Side-chain replacements in a minibinder against carbon monoxide dehydrogenase subunit G

A lone tyrosine marked the binding site on the target, carbon monoxide dehydrogenase subunit G from Streptomycetaceae. It lay near a helix that ran out into a proline-rich tail, and a 94-residue minibinder was modelled against this surface. The structures and binding effects described here, however plausible, were predicted and not measured.

Target sequence: MAITVVRSFRVATPAPTVASYLEDFSNTEQWDPGTVRCRRLDPGPLAVGARWENTSRFRGRQATLDYRLVTREPHRLVFHGVNRTVSATDDIAIRPHGDGSLVTYRATLTFKGLLRFAEPILRRSFEDLADAVQVRLRHVLDALPPAPPDPPS

Starting binder sequence: MKNLTIKEMAKILEKNGIDDVLAVKFKQKGFKKYAAEVYNVKKPEEMVKKVKKILKKINYEVTKPYIKKDDDGDTYTVKIYFMLKEDAEKEKLR

Backbone model:
């Protein structure tokens, strides 16, 4: 059973800066109210295949997922996270729009086992989280400087 | 000196009376930097001085402050970039 939410919003920050910030998934600690901790697991510069351990709280419960960067393109980032009961996909489009950017965030949660039968309750909670993420993420991205940050080393 | 986490940074600002604030950590030019936005500020120049004083005590330097009048006309948003003082010195030499 999969639940998908989509949010689109404008930010004043240019697309390269937005993308450079978002590609470091450890930054979810700053913009995702549901993230308790997100720690880089592998050494080296960010590239496709980079990994994080993400611990999130959802409906009062903590879950830890092994996330990977699976797509890294100028206008698109895709992360995929898994554990025994849940998989998650965060598909983020970042398009230039005027002097800033249009961000489209598509988040999908896939539940296994008995959790797949609680969809209406989980969907409402996931929609509420998506609203909170949109507000927080927009503010965080707007706080960034207009010039692109350095790539991670 | 070790860069603070956003949670640690937010707690320090809150302890010093700055609690309507958004803080973001990012990398630029090989250095870890911060942006903080303080909302609903009535006296923005005093707020900049206050933040500079707090950050100086923990070895951070304000590198670029901005003051923006809010649309409602009664308050300001203060946006402050800062970094470790030692990193600011290194960046000036580059």
């Amino acid at each position: 059973m999969a639940i998908t939410v989509v949010r689109s919003f404008r930010v004043a920050t240019p697309a390269p800066t937005v993308a450079s910030y978002l590609e470091d998934f450890s930054n979810t600690e700053q913009w995702d109210p549901g993230t308790v901790r997100c720690r880089r697991l592998d050494p080296g510069p960010l590239a496709v295949g980079a990994r994080w351990e993400n611990t999130s709280r959802f409906r009062g419960r903590q879950a830890t997922l092994d996330y990977r960067l699976v797509t890294r393109e100028p206008h698109r980032l895709v992360f995929h996270g898994v554990n025994r009961t849940v998989s998650a996909t965060d598909d983020i489009a970042i398009r230039p729009h005027g002097d800033g950017s249009l961000v489209t965030y598509r988040a999908t949660l896939t539940f296994k086992g008995l959790l797949r039968f609680a969809e209406p309750i989980l969907r409402r909670s996931f929609e509420d989280l998506a609203d909170a993420v949109q507000v927080r993420l927009r503010h965080v991205l707007d706080a960034l400087p207009p010039a692109p940050p350095d790539p991670p080393s | 000196m070790k860069n603070l986490t956003i949670k640690e940074m937010a707690k320090i600002l809150e302890k010093n009376g700055i609690d309507d604030v958004l803080a973001v950590k990012f990398k630029q030019k090989g250095f870890k930097k911060y942006a903080a936005e303080v909302y609903n500020v009535k006296k923005p120049e005093e707020m900049v001085k206050k933040v500079k004083k707090i950050l100086k005590k923990i070895n951070y330097e304000v590198t670029k402050p901005y003051i923006k009048k809010d649309d409602d006309g009664d308050t300001y948003t203060v946006k402050i970039y800062f970094m470790l003082k030692e990193d600011a010195e290194k960046e000036k030499l580059r």

The site comprised that tyrosine, Y21, together with target N27 and Q30, the helical stretch from R136 to A143, and loop residues L144 to P146. The binder met it mainly through strand 1, with support from helix 1 and strands 2 and 4. Each mutant was made from, and compared with, the best design at that point, called the parent.

(1) Y81→M replaced a tyrosine on binder strand 4 that rested against target P145. The mutant was a poorer predicted binder and was set aside. It could not be placed reliably on the target. Aromatic rings stack well on proline, and a flexible methionine may have been an inadequate substitute for that flat surface.

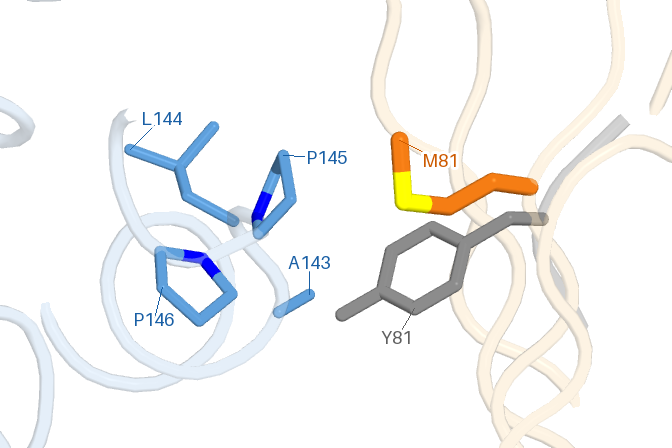
Binder Y81→M beside target A143, L144, P145 and P146, with the old side chain in gray, the new one in orange and target residues in blue. In every panel, a dashed line is a polar contact in that particular model; the discussion ignores those that don't recur across predictions.

(2) K29→V altered a binder loop residue whose backbone formed a hydrogen bond with target D150. The modelled interaction got weaker, and the parent was retained. No dependable binding arrangement emerged. Because the original bond came from the main chain, the branched valine may have acted by restricting the shape of the loop.

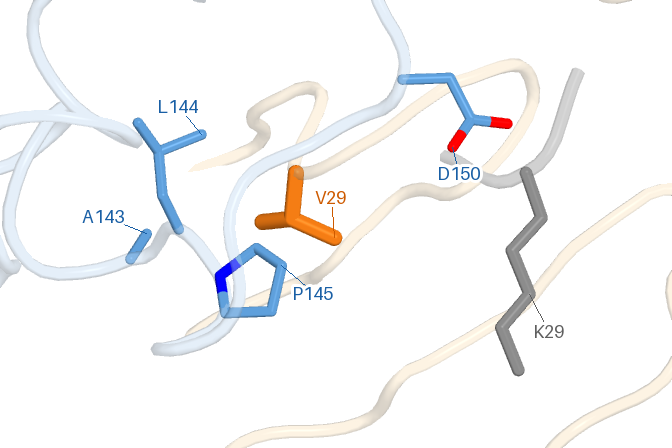
Binder K29→V, overlaid on the parent's pose, with target A143, L144, P145 and D150.

(3) A23→S added a hydroxyl to a strand 1 alanine that only grazed target Q30 and R136. This gave a poorer predicted binder, which was dropped. Its position on the target was uncertain, and the alanine's marginal contacts did not explain the loss.

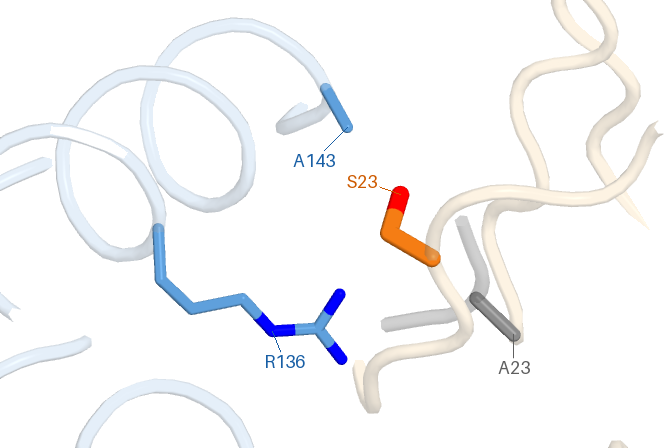
Binder A23→S, overlaid on the parent's pose, with target R136 and A143.

(4) I6→N and K27→Y were made together. Binder I6, in helix 1, lay against target Q30, while K27, on strand 1, shared a backbone-to-backbone hydrogen bond with target D150. The modelled interaction weakened, and neither replacement was kept. The complex was too uncertain to interpret, and the effect of a polar amide in the helix could not be separated from that of a bulky ring on the strand.

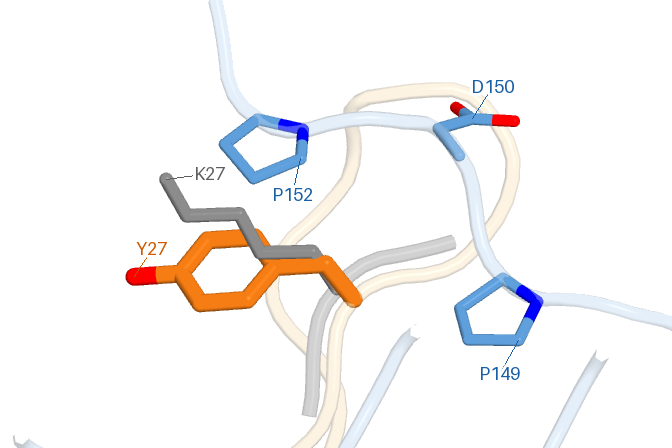
Binder K27→Y, overlaid on the parent's pose, with target P149, D150 and P152.

(5) I6→T was combined with A23→S, placing hydroxyls at two binder positions near target Q30. The mutant was a poorer predicted binder than the parent, which stayed in place. It had no well-defined placement. The serine had already been unfavorable alone, so little could be concluded about the threonine.

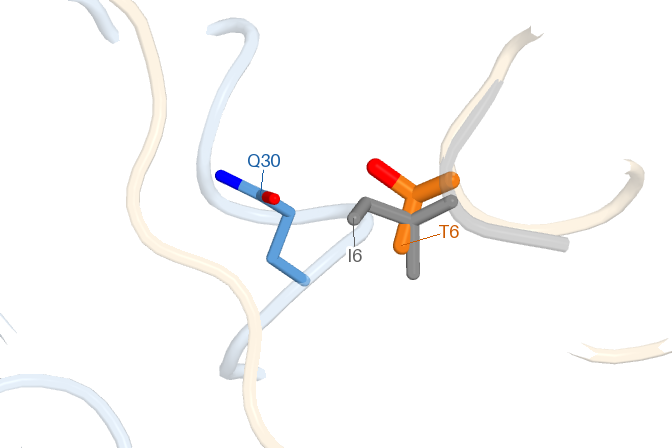
Binder I6→T, overlaid on the parent's pose, with target Q30.

(6) Q28→Y put an aromatic ring on strand 1, where the glutamine had brushed target P145, A147, P149 and D150. The modelled interaction got weaker, and glutamine was retained. Although the nearby prolines were plausible partners for a tyrosine, no trustworthy complex was obtained, and the cause remained unclear.

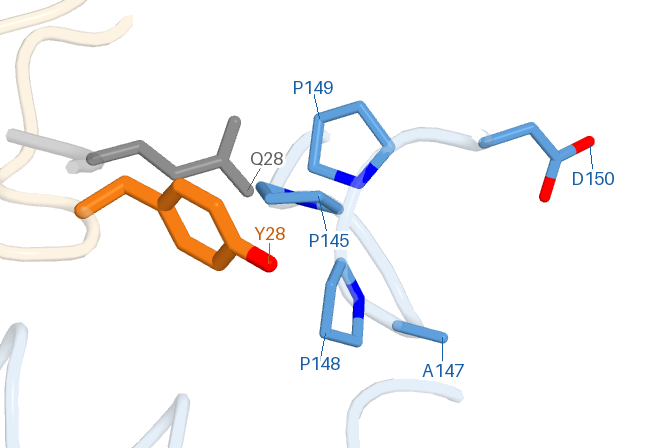
Binder Q28→Y with target P145, A147, P148, P149 and D150.

(7) I6→Q changed only the helix 1 isoleucine that lay against target Q30. The result was a poorer predicted binder and was not carried forward. Its contacts could not be assigned with confidence. Together with the asparagine and threonine mutants, it suggested that this position preferred a nonpolar side chain, even opposite a polar target residue.

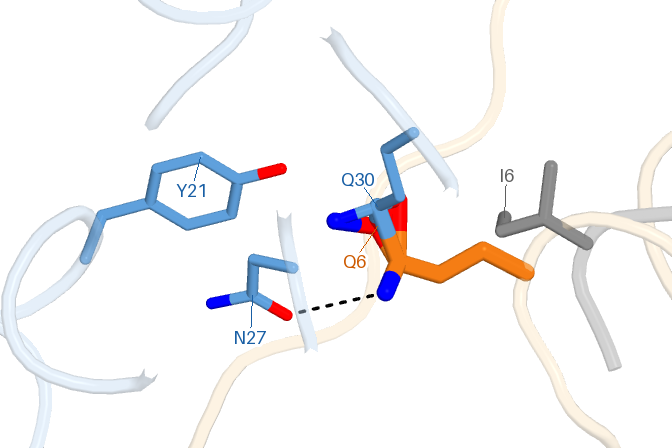
Binder I6→Q with target Y21, N27 and Q30.

(8) F26→I exchanged the strand 1 phenylalanine, which covered target L144 and P145, for a smaller aliphatic residue. The modelled interaction became weaker, so the parent stood. The mutant found no reliable seat on the target. Isoleucine is hydrophobic and well suited to strands, which pointed to the ring's reach or flatness as the missing property.

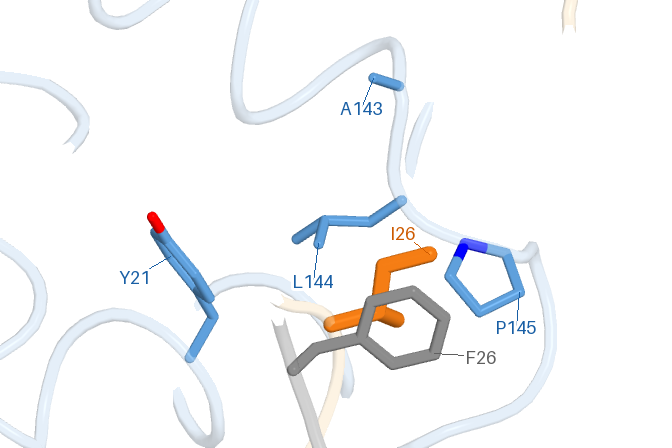
Binder F26→I, overlaid on the parent's pose, with target Y21, A143, L144 and P145.

(9) F26→V placed a still shorter side chain at the same contact with target L144 and P145. This mutant was also a poorer predicted binder and was discarded. Its binding mode was again unresolved. The two results suggested that a compact branched residue could not cover the start of the target's tail as phenylalanine did.

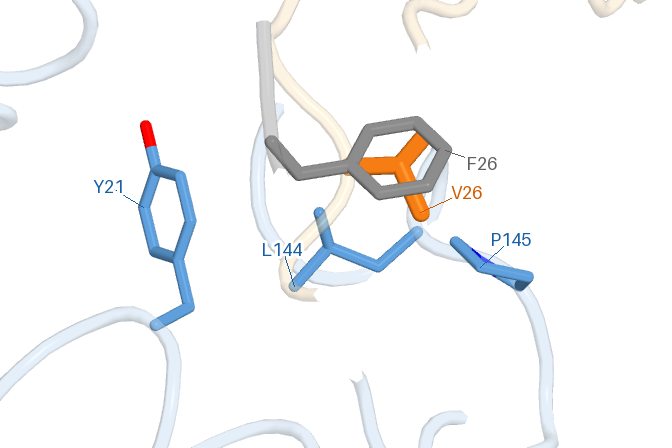
Binder F26→V, overlaid on the parent's pose, with target Y21, L144 and P145.

(10) K29→G and D74→K changed two binder loop residues. The K29 backbone had bonded to target D150, whereas D74 had no persistent contact with the target. The mutant was a far better predicted binder and became the parent. Neither new residue touched the target consistently, and the backbone bond between binder K27 and target D150 was lost as well, while binder Y81 gained a hydrogen bond to the backbone of target A143. The benefit was therefore probably indirect. Glycine may have relaxed the loop, or the charge reversal may have improved the electrostatics, but neither replacement was tested alone.

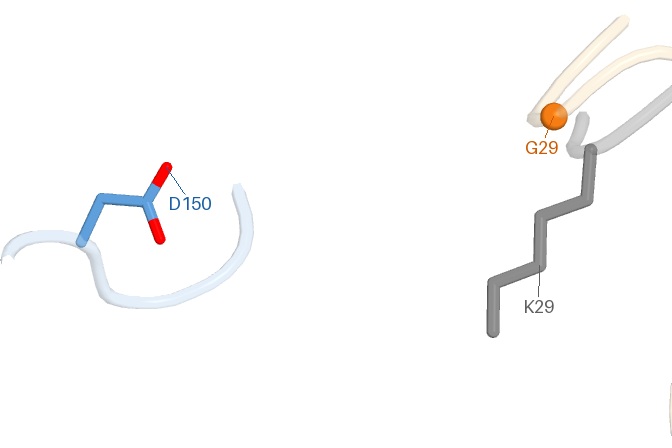
Binder K29→G with target D150.

(11) L22→Y and A35→M enlarged two binder side chains. L22, on strand 1, had sat against target H139 and V140, and A35, on strand 2, against target A143. The modelled interaction got much weaker, and both replacements were dropped. No credible placement remained. Crowding against the target helix was a likely cause, although either residue could have been responsible.

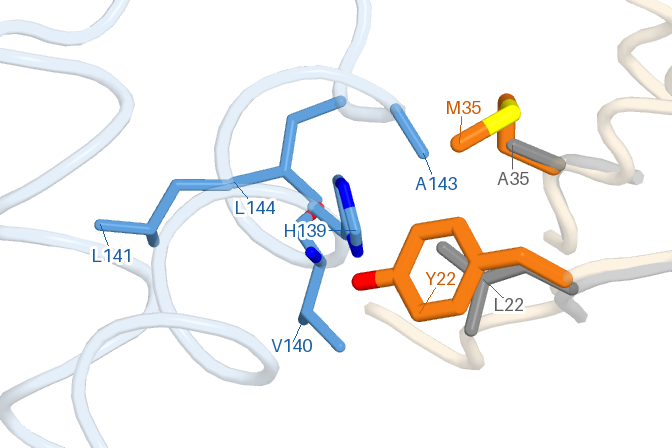
Binder L22→Y and A35→M, overlaid on the parent's pose, with target H139, V140, L141, A143 and L144.

(12) Y81→L removed the strand 4 tyrosine, which in this parent contacted target L144 and P145 and hydrogen-bonded to the backbone of A143. The mutant was a poorer predicted binder, and tyrosine was kept. Leucine preserved only the P145 contact. Binder K79 gained a hydrogen bond to the backbone of target L144, but binder I6 and A35 lost their contacts with target Q30 and A143, respectively. As with methionine, hydrophobicity alone apparently could not stand in for a ring bearing a hydroxyl.

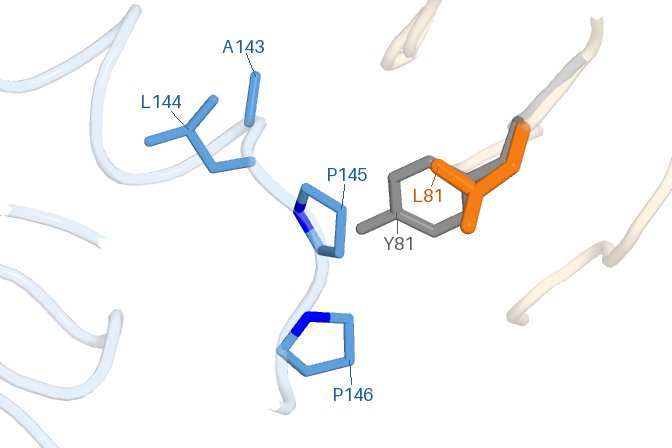
Binder Y81→L with target A143, L144, P145 and P146.

(13) V24→L lengthened the strand 1 residue that nestled against target Y21 and V140. The modelled interaction became far weaker, leaving the parent unchanged. The mutant could not be positioned with any certainty. So large a penalty for one added carbon suggested a tight fit, and the loss of valine's strong preference for strands may also have contributed.

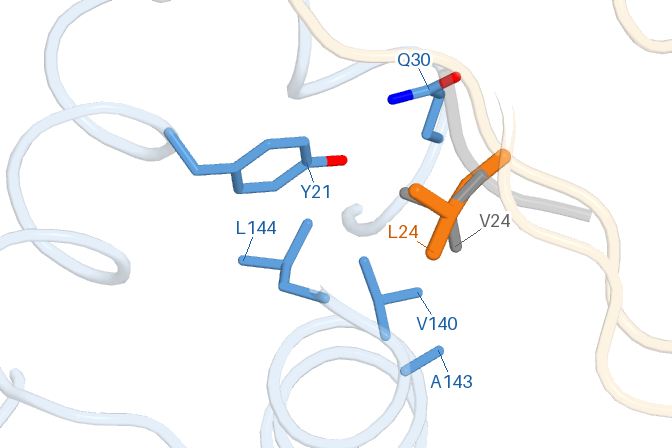
Binder V24→L with target Y21, Q30, V140, A143 and L144.

(14) K25→H and Q28→I were both on strand 1, where the K25 backbone hydrogen-bonded to target Q30 and Q28 made glancing contact with target P145. The pair gave a much poorer predicted binder and was not retained. The geometry of the complex was uncertain. Neither old side chain had an evident major role at the interface, so the contacts offered no clear explanation.

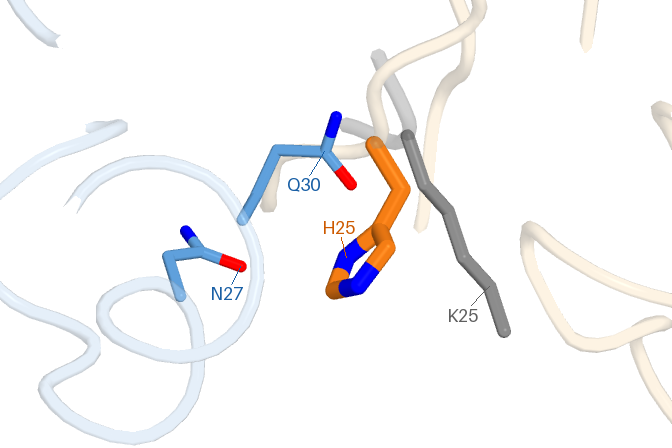
Binder K25→H with target N27 and Q30.

(15) E37→V replaced a strand 2 glutamate that lay against target A143. The modelled interaction got much stronger, and this mutant became the parent. Valine touched the same alanine, so the gain probably came from the character of the contact. A small hydrophobic side chain suits a methyl group, avoids the cost of partly burying a carboxylate, and favors strand structure. Removing a negative charge near target D142 may also have helped.

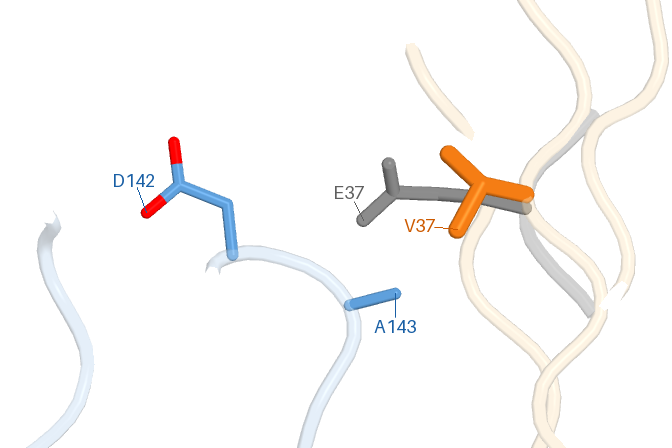
Binder E37→V with target D142 and A143.

(16) I6→A shortened the helix 1 residue that leaned on target Q30. The mutant was a better predicted binder and was carried forward as the parent. Alanine maintained the Q30 contact. Unlike the polar residues tried here on the starting design, it offered only a methyl group, and its small size and strong helix preference may have allowed an easier fit.

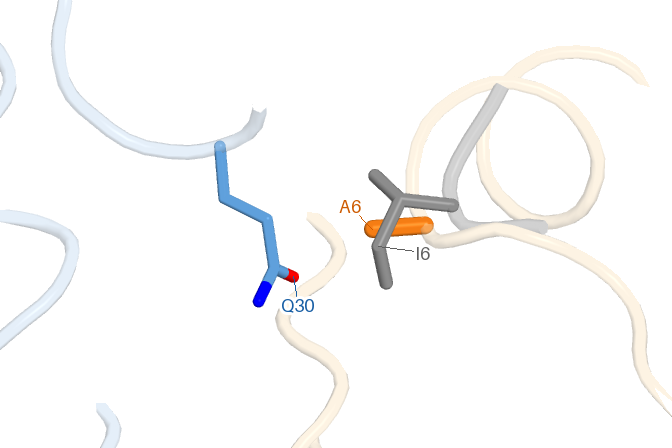
Binder I6→A with target Q30.

(17) A35→I enlarged the strand 2 alanine that faced target A143. The modelled interaction got far weaker, and alanine was retained. Isoleucine reached both A143 and L144 of the target, but binder V24 lost contact with A143, and binder Y81 lost the hydrogen bonds it had made in the parent to the backbones of A143 and L144. The added bulk probably held the binder's sheet away from the target, a reading consistent with the earlier mutant that carried methionine here.

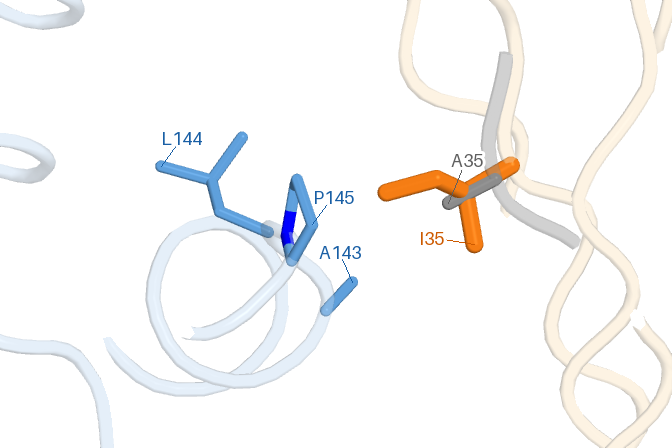
Binder A35→I with target A143, L144 and P145.

The best design overall was mutant 16, which carried I6→A, K29→G, E37→V and D74→K. It was a far better predicted binder than the starting design, and its interface was modelled with confidence.

Final binder sequence: MKNLTAKEMAKILEKNGIDDVLAVKFKQGGFKKYAAVVYNVKKPEEMVKKVKKILKKINYEVTKPYIKKDDDGKTYTVKIYFMLKEDAEKEKLR

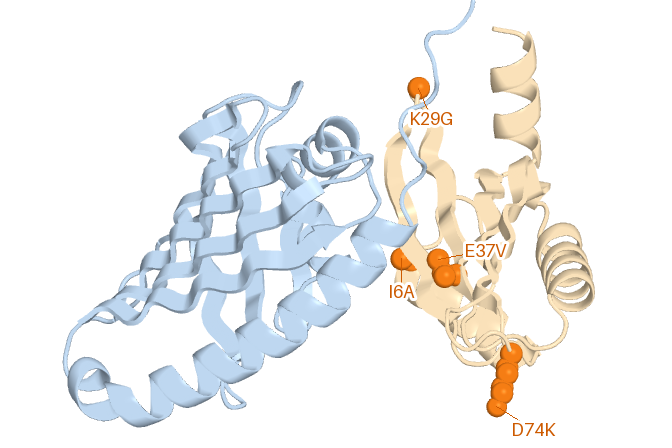
The whole final complex, with the target in pale blue, the binder in pale orange and the side chains that differ from the start as orange spheres.

The predictions favored a close-fitting, largely hydrophobic sheet laid over target Y21 and the stretch from H139 to P145. On binder strand 1, this meant leucine at 22 against target H139 and V140, a compact valine at 24 against Y21, V140 and A143, and an aromatic ring at 26 against Y21, L144 and P145. Target A143 was best met by small nonpolar residues, alanine at binder position 35 and valine at 37, and target Q30 by alanine at position 6.

Hydrogen bonds bordered this patch. Binder Y81 bonded to the backbone of target A143 and L144 while covering L144 and P145, binder K79 bonded to the backbone of target D142, and the binder backbone at K25 bonded to target Q30. Glycine at 29 and lysine at 74 were favored as a pair in the binder's loops, and the bonds to target D150 were dispensable. The predictions argued against polar residues at binder position 6, glutamate at 37, aliphatic substitutes for the rings at 26 and 81, and extra bulk at 24 or 35.